Interviewer: The starting design is a nanobody against a cupin from Pandoraea, with residues numbered sequentially along each chain.

The target is: MTASSTPSLITFAPAQAGEAIFDHPAEARRVSGNPQRVTRPFYTDALGEFDCGEWTCEPGAWCIAFGPHRQEYFSIIEGRIRISDLEGNASEFGPGDACVIPAGFEGVFEVVEPVRKHFVMFERKAT

The starting design is: QVQLVESGGGLVQAGGSLRLSCAASGRTSSIFRMGWFRQAPGKEREFVAAIRLIVGSTYYADSVKGRFTISRDNAKNTVYLQMNSLKPEDTAVYYCAATGFWDSVYDPDDVSYWGQGTQVTVSS

Here is the predicted structure of the unmutated complex.
Amino acid sequence: MTASSTPSLITFAPAQAGEAIFDHPAEARRVSGNPQRVTRPFYTDALGEFDCGEWTCEPGAWCIAFGPHRQEYFSIIEGRIRISDLEGNASEFGPGDACVIPAGFEGVFEVVEPVRKHFVMFERKAT
Amino acid sequence: QVQLVESGGGLVQAGGSLRLSCAASGRTSSIFRMGWFRQAPGKEREFVAAIRLIVGSTYYADSVKGRFTISRDNAKNTVYLQMNSLKPEDTAVYYCAATGFWDSVYDPDDVSYWGQGTQVTVSS
């Protein structure tokens, strides 16, 4: 066999999910409720900068503040969320909708109806 | 509930070294990253270093890069901070921190659990 290898595709088939990660929004950031979040990771790159998978959450809301190194893409599979910025502008997302939360974004992430999303989180290492 | 216990702080001369340890106990299954923040008198708590427990990826503040090394021993639920070439500016209380998947690496407001802190004093 050659020393070179081409990586295989990572599909979002249930058998390829990593162990579920259970958490809650940090207390200092909670706006309403204390929803349990479940993350099912499907892939993490070698540097730990790129993570993707599936996420579910019950209704609730919490503050988010992305620093200069963090960005997220997601698409909604089920449920409904609302994201508002610090100026009060709000957007809602339901099944089939997608969004990028860019670096530097601050606002409120609200789960309106129990949600399932596919996500990609990118957090570049500090220089 | 998770408990974090730091050890290894102390007094050291500039140019010297110290090694901090932080042991986690309790419901550690929710911990994704562990690391260190520090707070000097009259200043805000600032990020120092962190490590992802499963994959081992490391993160450092610019002010400590090349001098500090974070590592983990997952069998002991413990992280270590090796601090070399210490400067008087490194004097602070060092706090162990544990965060979840969705928490920012760098923001102390995202930290789910804090240790009680250990004093590091670097004399000139």

How does it sit?

Designer: Its CDR3 lays F101 and W102 on the target's strands, while D107 and D110 pair with target R29. In CDR2, R52 forms a salt bridge with target D51, and T58 and Y59 meet target K125. All structures and outcomes here are computed, not measured in a laboratory.

Interviewer: The first trial makes the replacements R52N, S57T, F101R and D110A. R52 and D110 hold those salt bridges, S57 grazes target A46 to G48, and F101 packs against target I21, T39, D51 and F119. What happens?

Designer: It ranks far worse, with no reliable placement on the target. Losing two charge pairs and an aromatic contact together is probably too much.

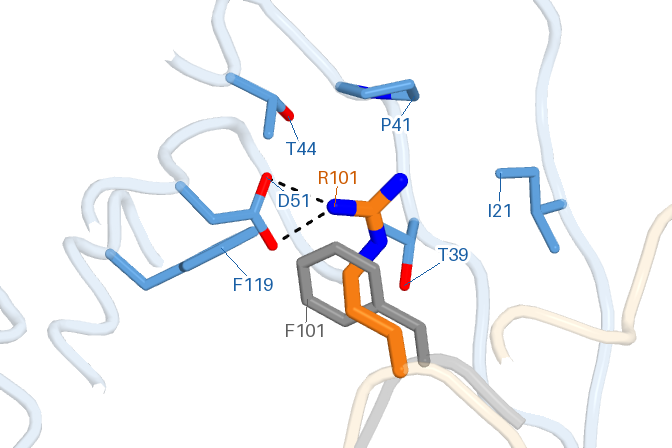
F101R near target I21, T39, D51 and F119, with the old side chain gray, the new one orange and target residues blue. Here and below, any dashes link polar atoms that lie close in one sampled model; the text goes by what most predictions agree on, which may be fewer bonds.

Interviewer: Back on the starting design, what about Y59F and F101I? Y59 hydrogen-bonds to the backbone of target G48, and F101 has those same contacts.

Designer: Predicted binding is reduced. F59 still rests on target K125 but lacks the bonding hydroxyl, and I101 reaches only target T39. Isoleucine may be too small to cover that patch.

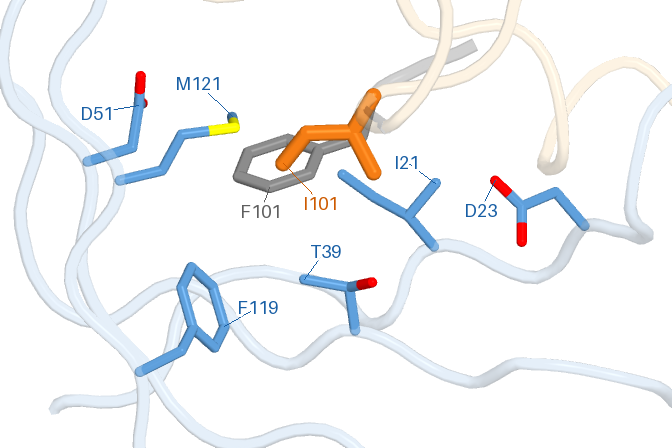
F101I near target I21, T39, D51 and F119.

Interviewer: And R52L with Y59W, where the old residues touch target T44, D51, G48 and K125?

Designer: The modelled interaction gets weaker. L52 packs against target G48 but cannot pair with D51, and W59 makes only glancing contact. A new hydrogen bond from binder S57 to target K125 apparently cannot compensate.

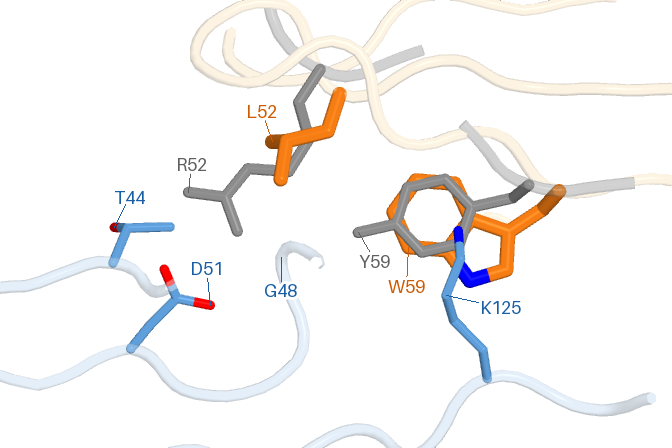
R52L and Y59W near target T44, G48, D51 and K125.

Interviewer: Suppose those two positions, with the same contacts, take R52M and Y59L.

Designer: That is far inferior by the score, and no dependable complex emerges. Neither side chain can supply the polar bond it replaces, which may be why.

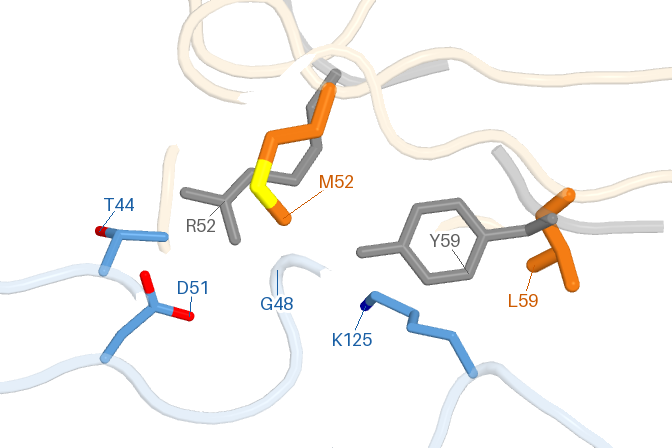
R52M and Y59L near target T44, G48, D51 and K125.

Interviewer: Next come S57D and T58S. S57 skims the target's A46 to G48 loop, and T58 has a backbone hydrogen bond with target K125.

Designer: It ranks worse. D57 lies against target K125, but S58 hardly reaches it, and binder Y59 and Y106 lose their hydrogen bonds. Those losses seem to outweigh a new salt bridge from binder D103 to target R37.

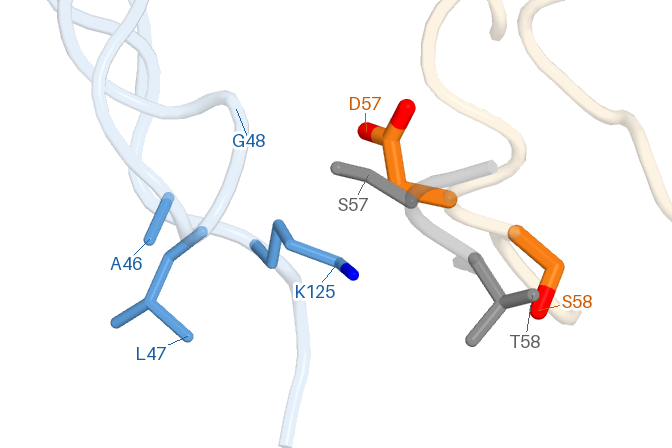
S57D and T58S near target L47, G48 and K125.

Interviewer: What of F32Y, S57N, Y59K and D109E? F32 rests on target I21, S57 and Y59 flank target G48, and D109 brushes target R29.

Designer: Predicted binding is reduced. Y32 keeps its contact, N57 and K59 bond to the backbone at target L47 and R124, and E109 meets target A28. However, binder T58, D103 and Y106 lose hydrogen bonds, so the exchange looks unfavorable.

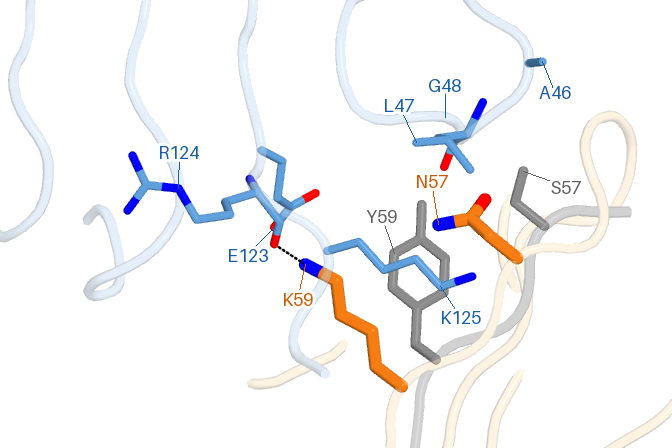
Y59K and S57N near target L47, G48, R124 and K125.

Interviewer: Take R52K, V55G, W102H and Y106F. R52 pairs with target D51, and V55 grazes target T44. W102 packs against target R37, W55, E72, F119 and M121, and Y106 against target H69 and A126.

Designer: It ranks about the same, so the starting design remains the current lead. K52 preserves the salt bridge, and H102 keeps part of the packing, while G55 and F106 touch little or nothing. A positive charge at binder position 52 may matter more than arginine itself.

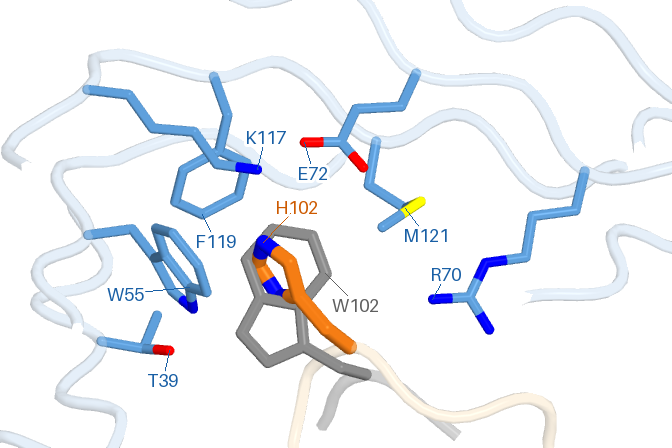
W102H near target W55, R70, F119 and M121.

Interviewer: How about S104R and D109S? S104 lightly touches target R70 and E123, and D109 target R29.

Designer: Predicted binding is essentially unchanged, and neither is kept. R104 approaches the like charge of target R29, S109 grazes target A26, and binder Y59 and Y106 lose bonds. The contacts don't explain why that costs so little.

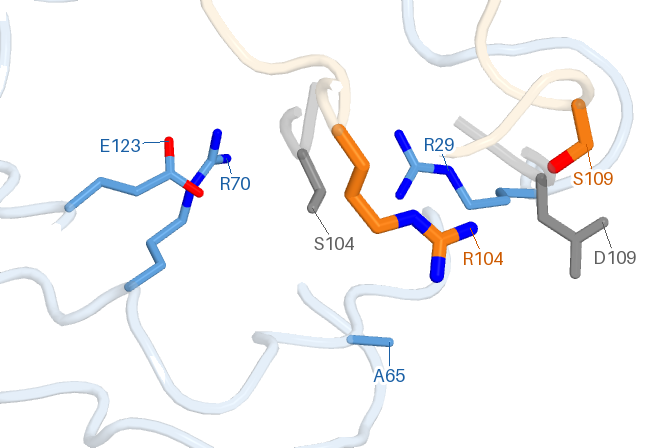
S104R and D109S near target R29, R70 and E123.

Interviewer: Consider R52S, S57W, G100H and S104T. R52 holds target D51, while the others only brush the target, near G48, D23 and R70 respectively.

Designer: The modelled interaction gets far weaker, with no trustworthy pose. The missing positive charge is again a suspect, though the added bulk could also interfere.

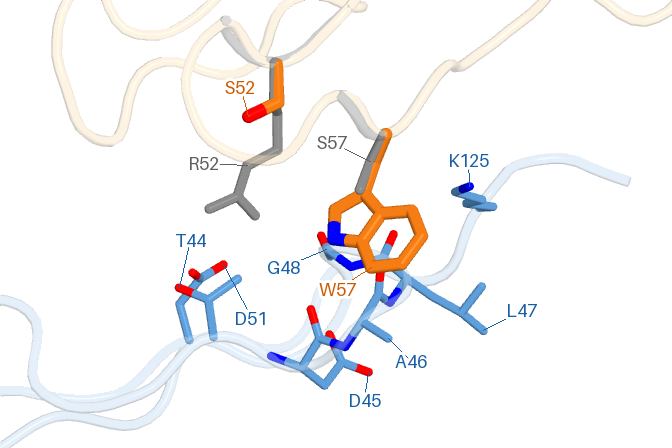
S57W and R52S, overlaid on the earlier design's pose, near target L47, G48, D51 and K125.

Interviewer: And R52N with V105D, where R52 pairs with target D51 and V105 lies against target E123?

Designer: It ranks far worse and finds no convincing position. Plausibly, it gives up an attraction while putting one acid beside another.

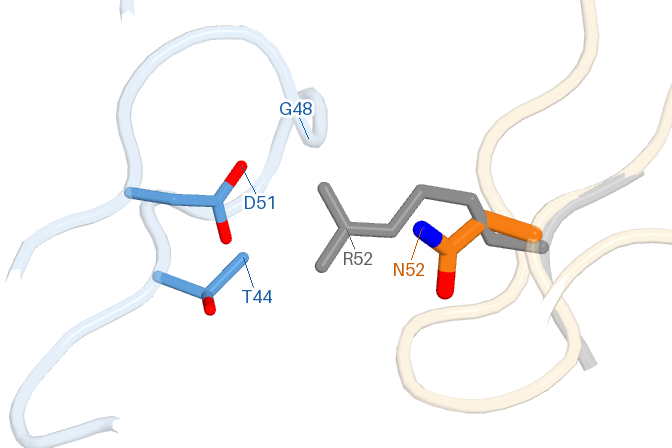
R52N, overlaid on the earlier design's pose, near target T44, G48 and D51.

Interviewer: Now I31P and L53R. Neither old residue touches the target consistently.

Designer: Predicted binding is improved, and this becomes the current lead. R53 forms a salt bridge with target E19, and binder S57 bonds to target K125, although Y59 loses its hydrogen bond. The new charge pair is a likely contributor, but P31, which makes no lasting contact, could help by stiffening CDR1.

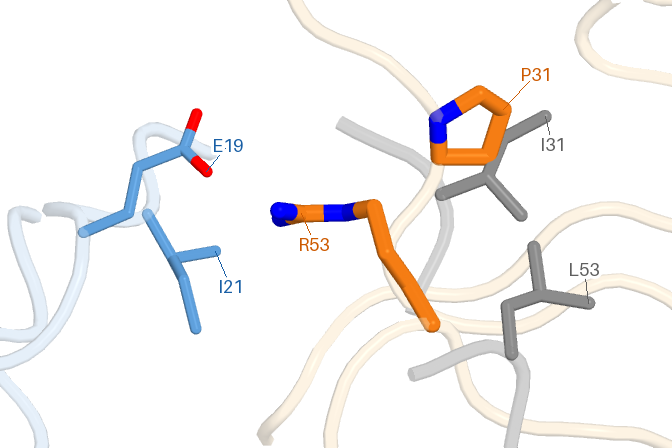
L53R and I31P near target E19 and I21.

Interviewer: On that lead, the trial is V55H, T58Y, G100K and D110Y. V55 packs against target T44 and A46, T58 bonds to target K125, G100 skims target D23, and D110 pairs with target R29.

Designer: It is far inferior by the score, with no credible pose. Crowding from four larger side chains, or the lost charge pair, could be responsible.

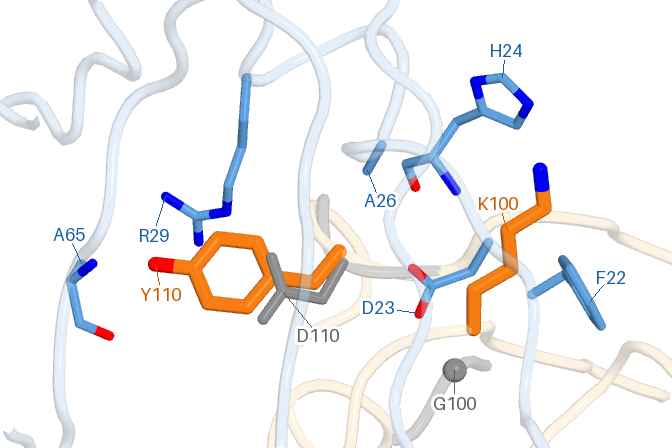
D110Y and G100K, overlaid on the earlier design's pose, near target D23 and R29.

Interviewer: What about S29N, V55N, W102Q and D110W? Binder S29 has no regular partner, V55 and D110 sit as just described, and W102 covers the patch around target M121.

Designer: Predicted binding is greatly reduced. N29 meets target F22, N55 bonds to target D45's backbone, and Q102 retains little packing. W110 lies against target R29, I64 and A65, but both salt bridges to R29 vanish, including binder D107's. Packing seems a poor substitute for them.

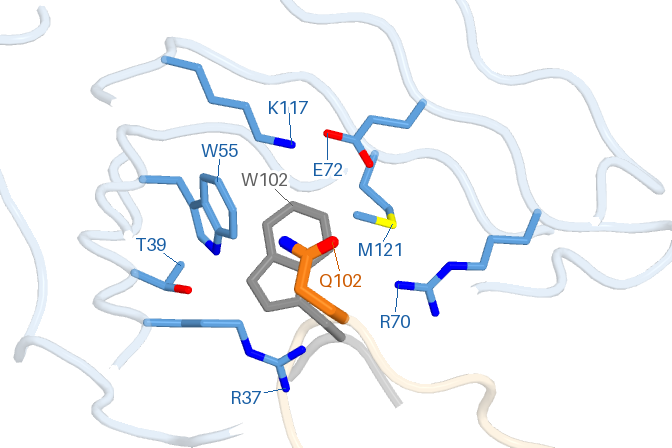
W102Q near target T39, W55, R70 and M121.

Interviewer: Then V55G with S57I. V55 rests on target T44 and A46, and S57 hydrogen-bonds to target L47 and K125.

Designer: The modelled interaction gets stronger, and both join the current lead. G55 makes no sustained contact, while I57 packs against target T44 and G48. Binder Y59 regains its bond, though T58 loses one. Perhaps glycine frees the loop to seat a medium-sized hydrophobic side chain.

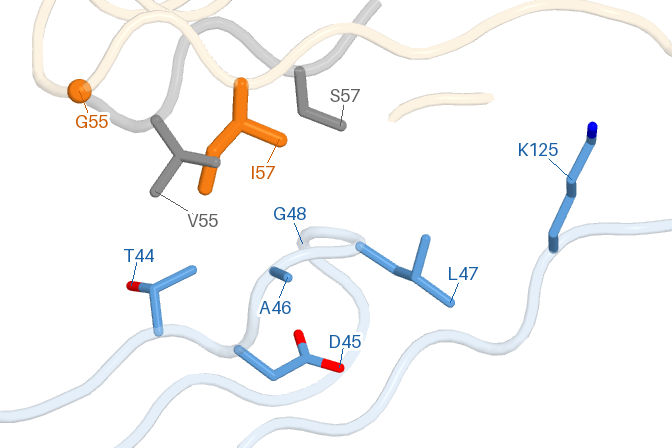
S57I and V55G near target T44, A46, L47 and G48.

Interviewer: How do W102G and P108E fare? W102 bonds to target T39 and R70 and packs against W55, F119 and M121. P108 has no settled contact.

Designer: The pair ranks worse. G102 keeps only the backbone bond to target R70, and E108 finds no partner. Lost packing might matter, but the glutamate could equally be the cause.

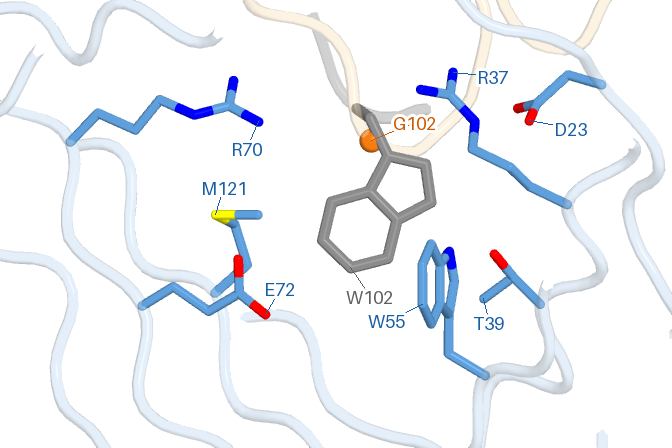
W102G near target T39, W55, R70 and M121.

Interviewer: And I54F with S104I? I54 leans on target E19, and S104 now hydrogen-bonds to target E123.

Designer: That is inferior by the score. F54 still touches target E19, and I104 packs against target R70 but cannot make serine's bond. That loss, or the rearranged CDR2 contacts, may account for it.

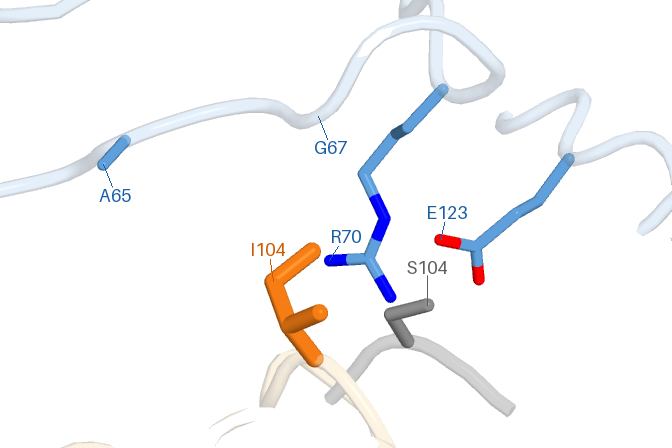
S104I near target R70 and E123.

Interviewer: Take R52L and V105K. R52 pairs with target D51, and V105 has a backbone bond with target E123.

Designer: Predicted binding is reduced. K105 forms salt bridges with target D51 and E123, yet L52 loses contact, and binder I57 and Y59 give up contacts with target G48. Supplying the charge from CDR3 apparently does not hold CDR2 in place.

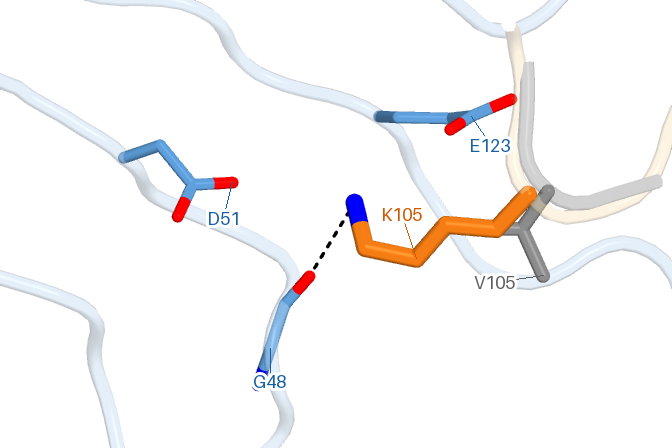
V105K near target G48, D51 and E123.

Interviewer: What about R33K, T99V, W102G and D109L? R33 and T99 have no stable target contacts, W102 covers target W55, F119 and M121, and D109 grazes target R29.

Designer: It ranks better and becomes the current lead. The pose shifts, L109 packs against target R29, and G102 keeps the backbone bond to target R70. K33 and V99 stay clear of the target. Binder R52 and T58 regain hydrogen bonds, while R53 loses target E19. Since W102G also appears in a losing trial, its effect probably depends on context, and the contacts don't single out a cause.

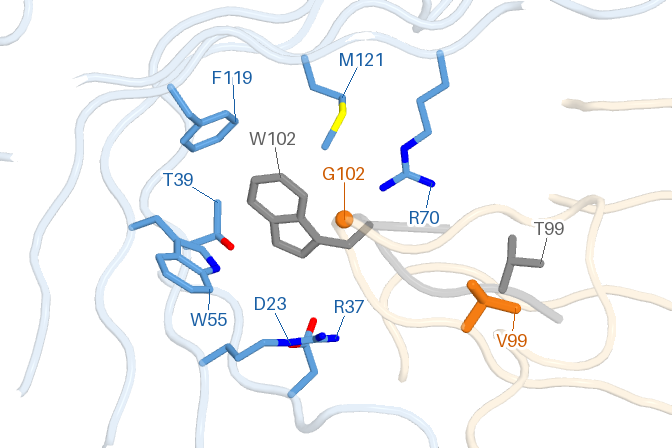
W102G and T99V near target T39, W55, R70 and M121.

Interviewer: Which design is best overall?

Designer: That one, carrying I31P, R33K, L53R, V55G, S57I, T99V, W102G and D109L. It ranks far better than the start, with a confidently predicted interface.

Its sequence is: QVQLVESGGGLVQAGGSLRLSCAASGRTSSPFKMGWFRQAPGKEREFVAAIRRIGGITYYADSVKGRFTISRDNAKNTVYLQMNSLKPEDTAVYYCAAVGFGDSVYDPLDVSYWGQGTQVTVSS

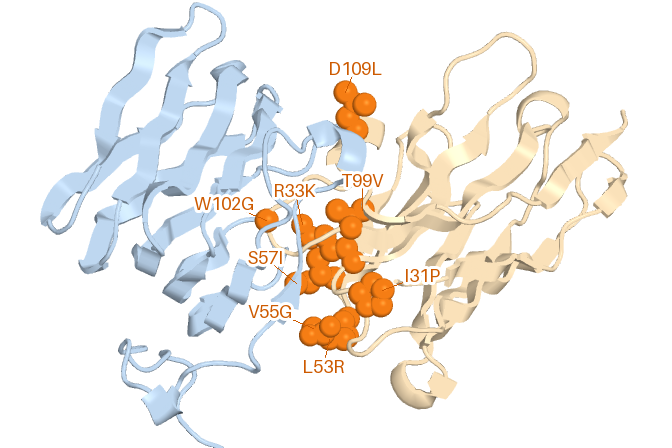
The whole final complex, with the target pale blue, the binder pale orange and side chains that differ from the start as orange spheres.

Interviewer: So what does this target want from a binder?

Designer: The predictions favor a positive side chain at binder position 52 facing target D51, and aromatic F101 across target I21, T39 and F119. They favor acids at binder 107 and 110 for target R29, and at 103 for target R37. Hydrophobic F32, I57 and L109 add packing, T58 and Y59 meet target K125, and Y106 rests on target E123. Binder position 102 keeps a backbone bond to target R70 but need not be large.

They argue against neutralizing binder 52 or 110, or replacing Y59 or F101. Every trial doing so ranks worse, although each changes several residues, so the individual effects remain inferences.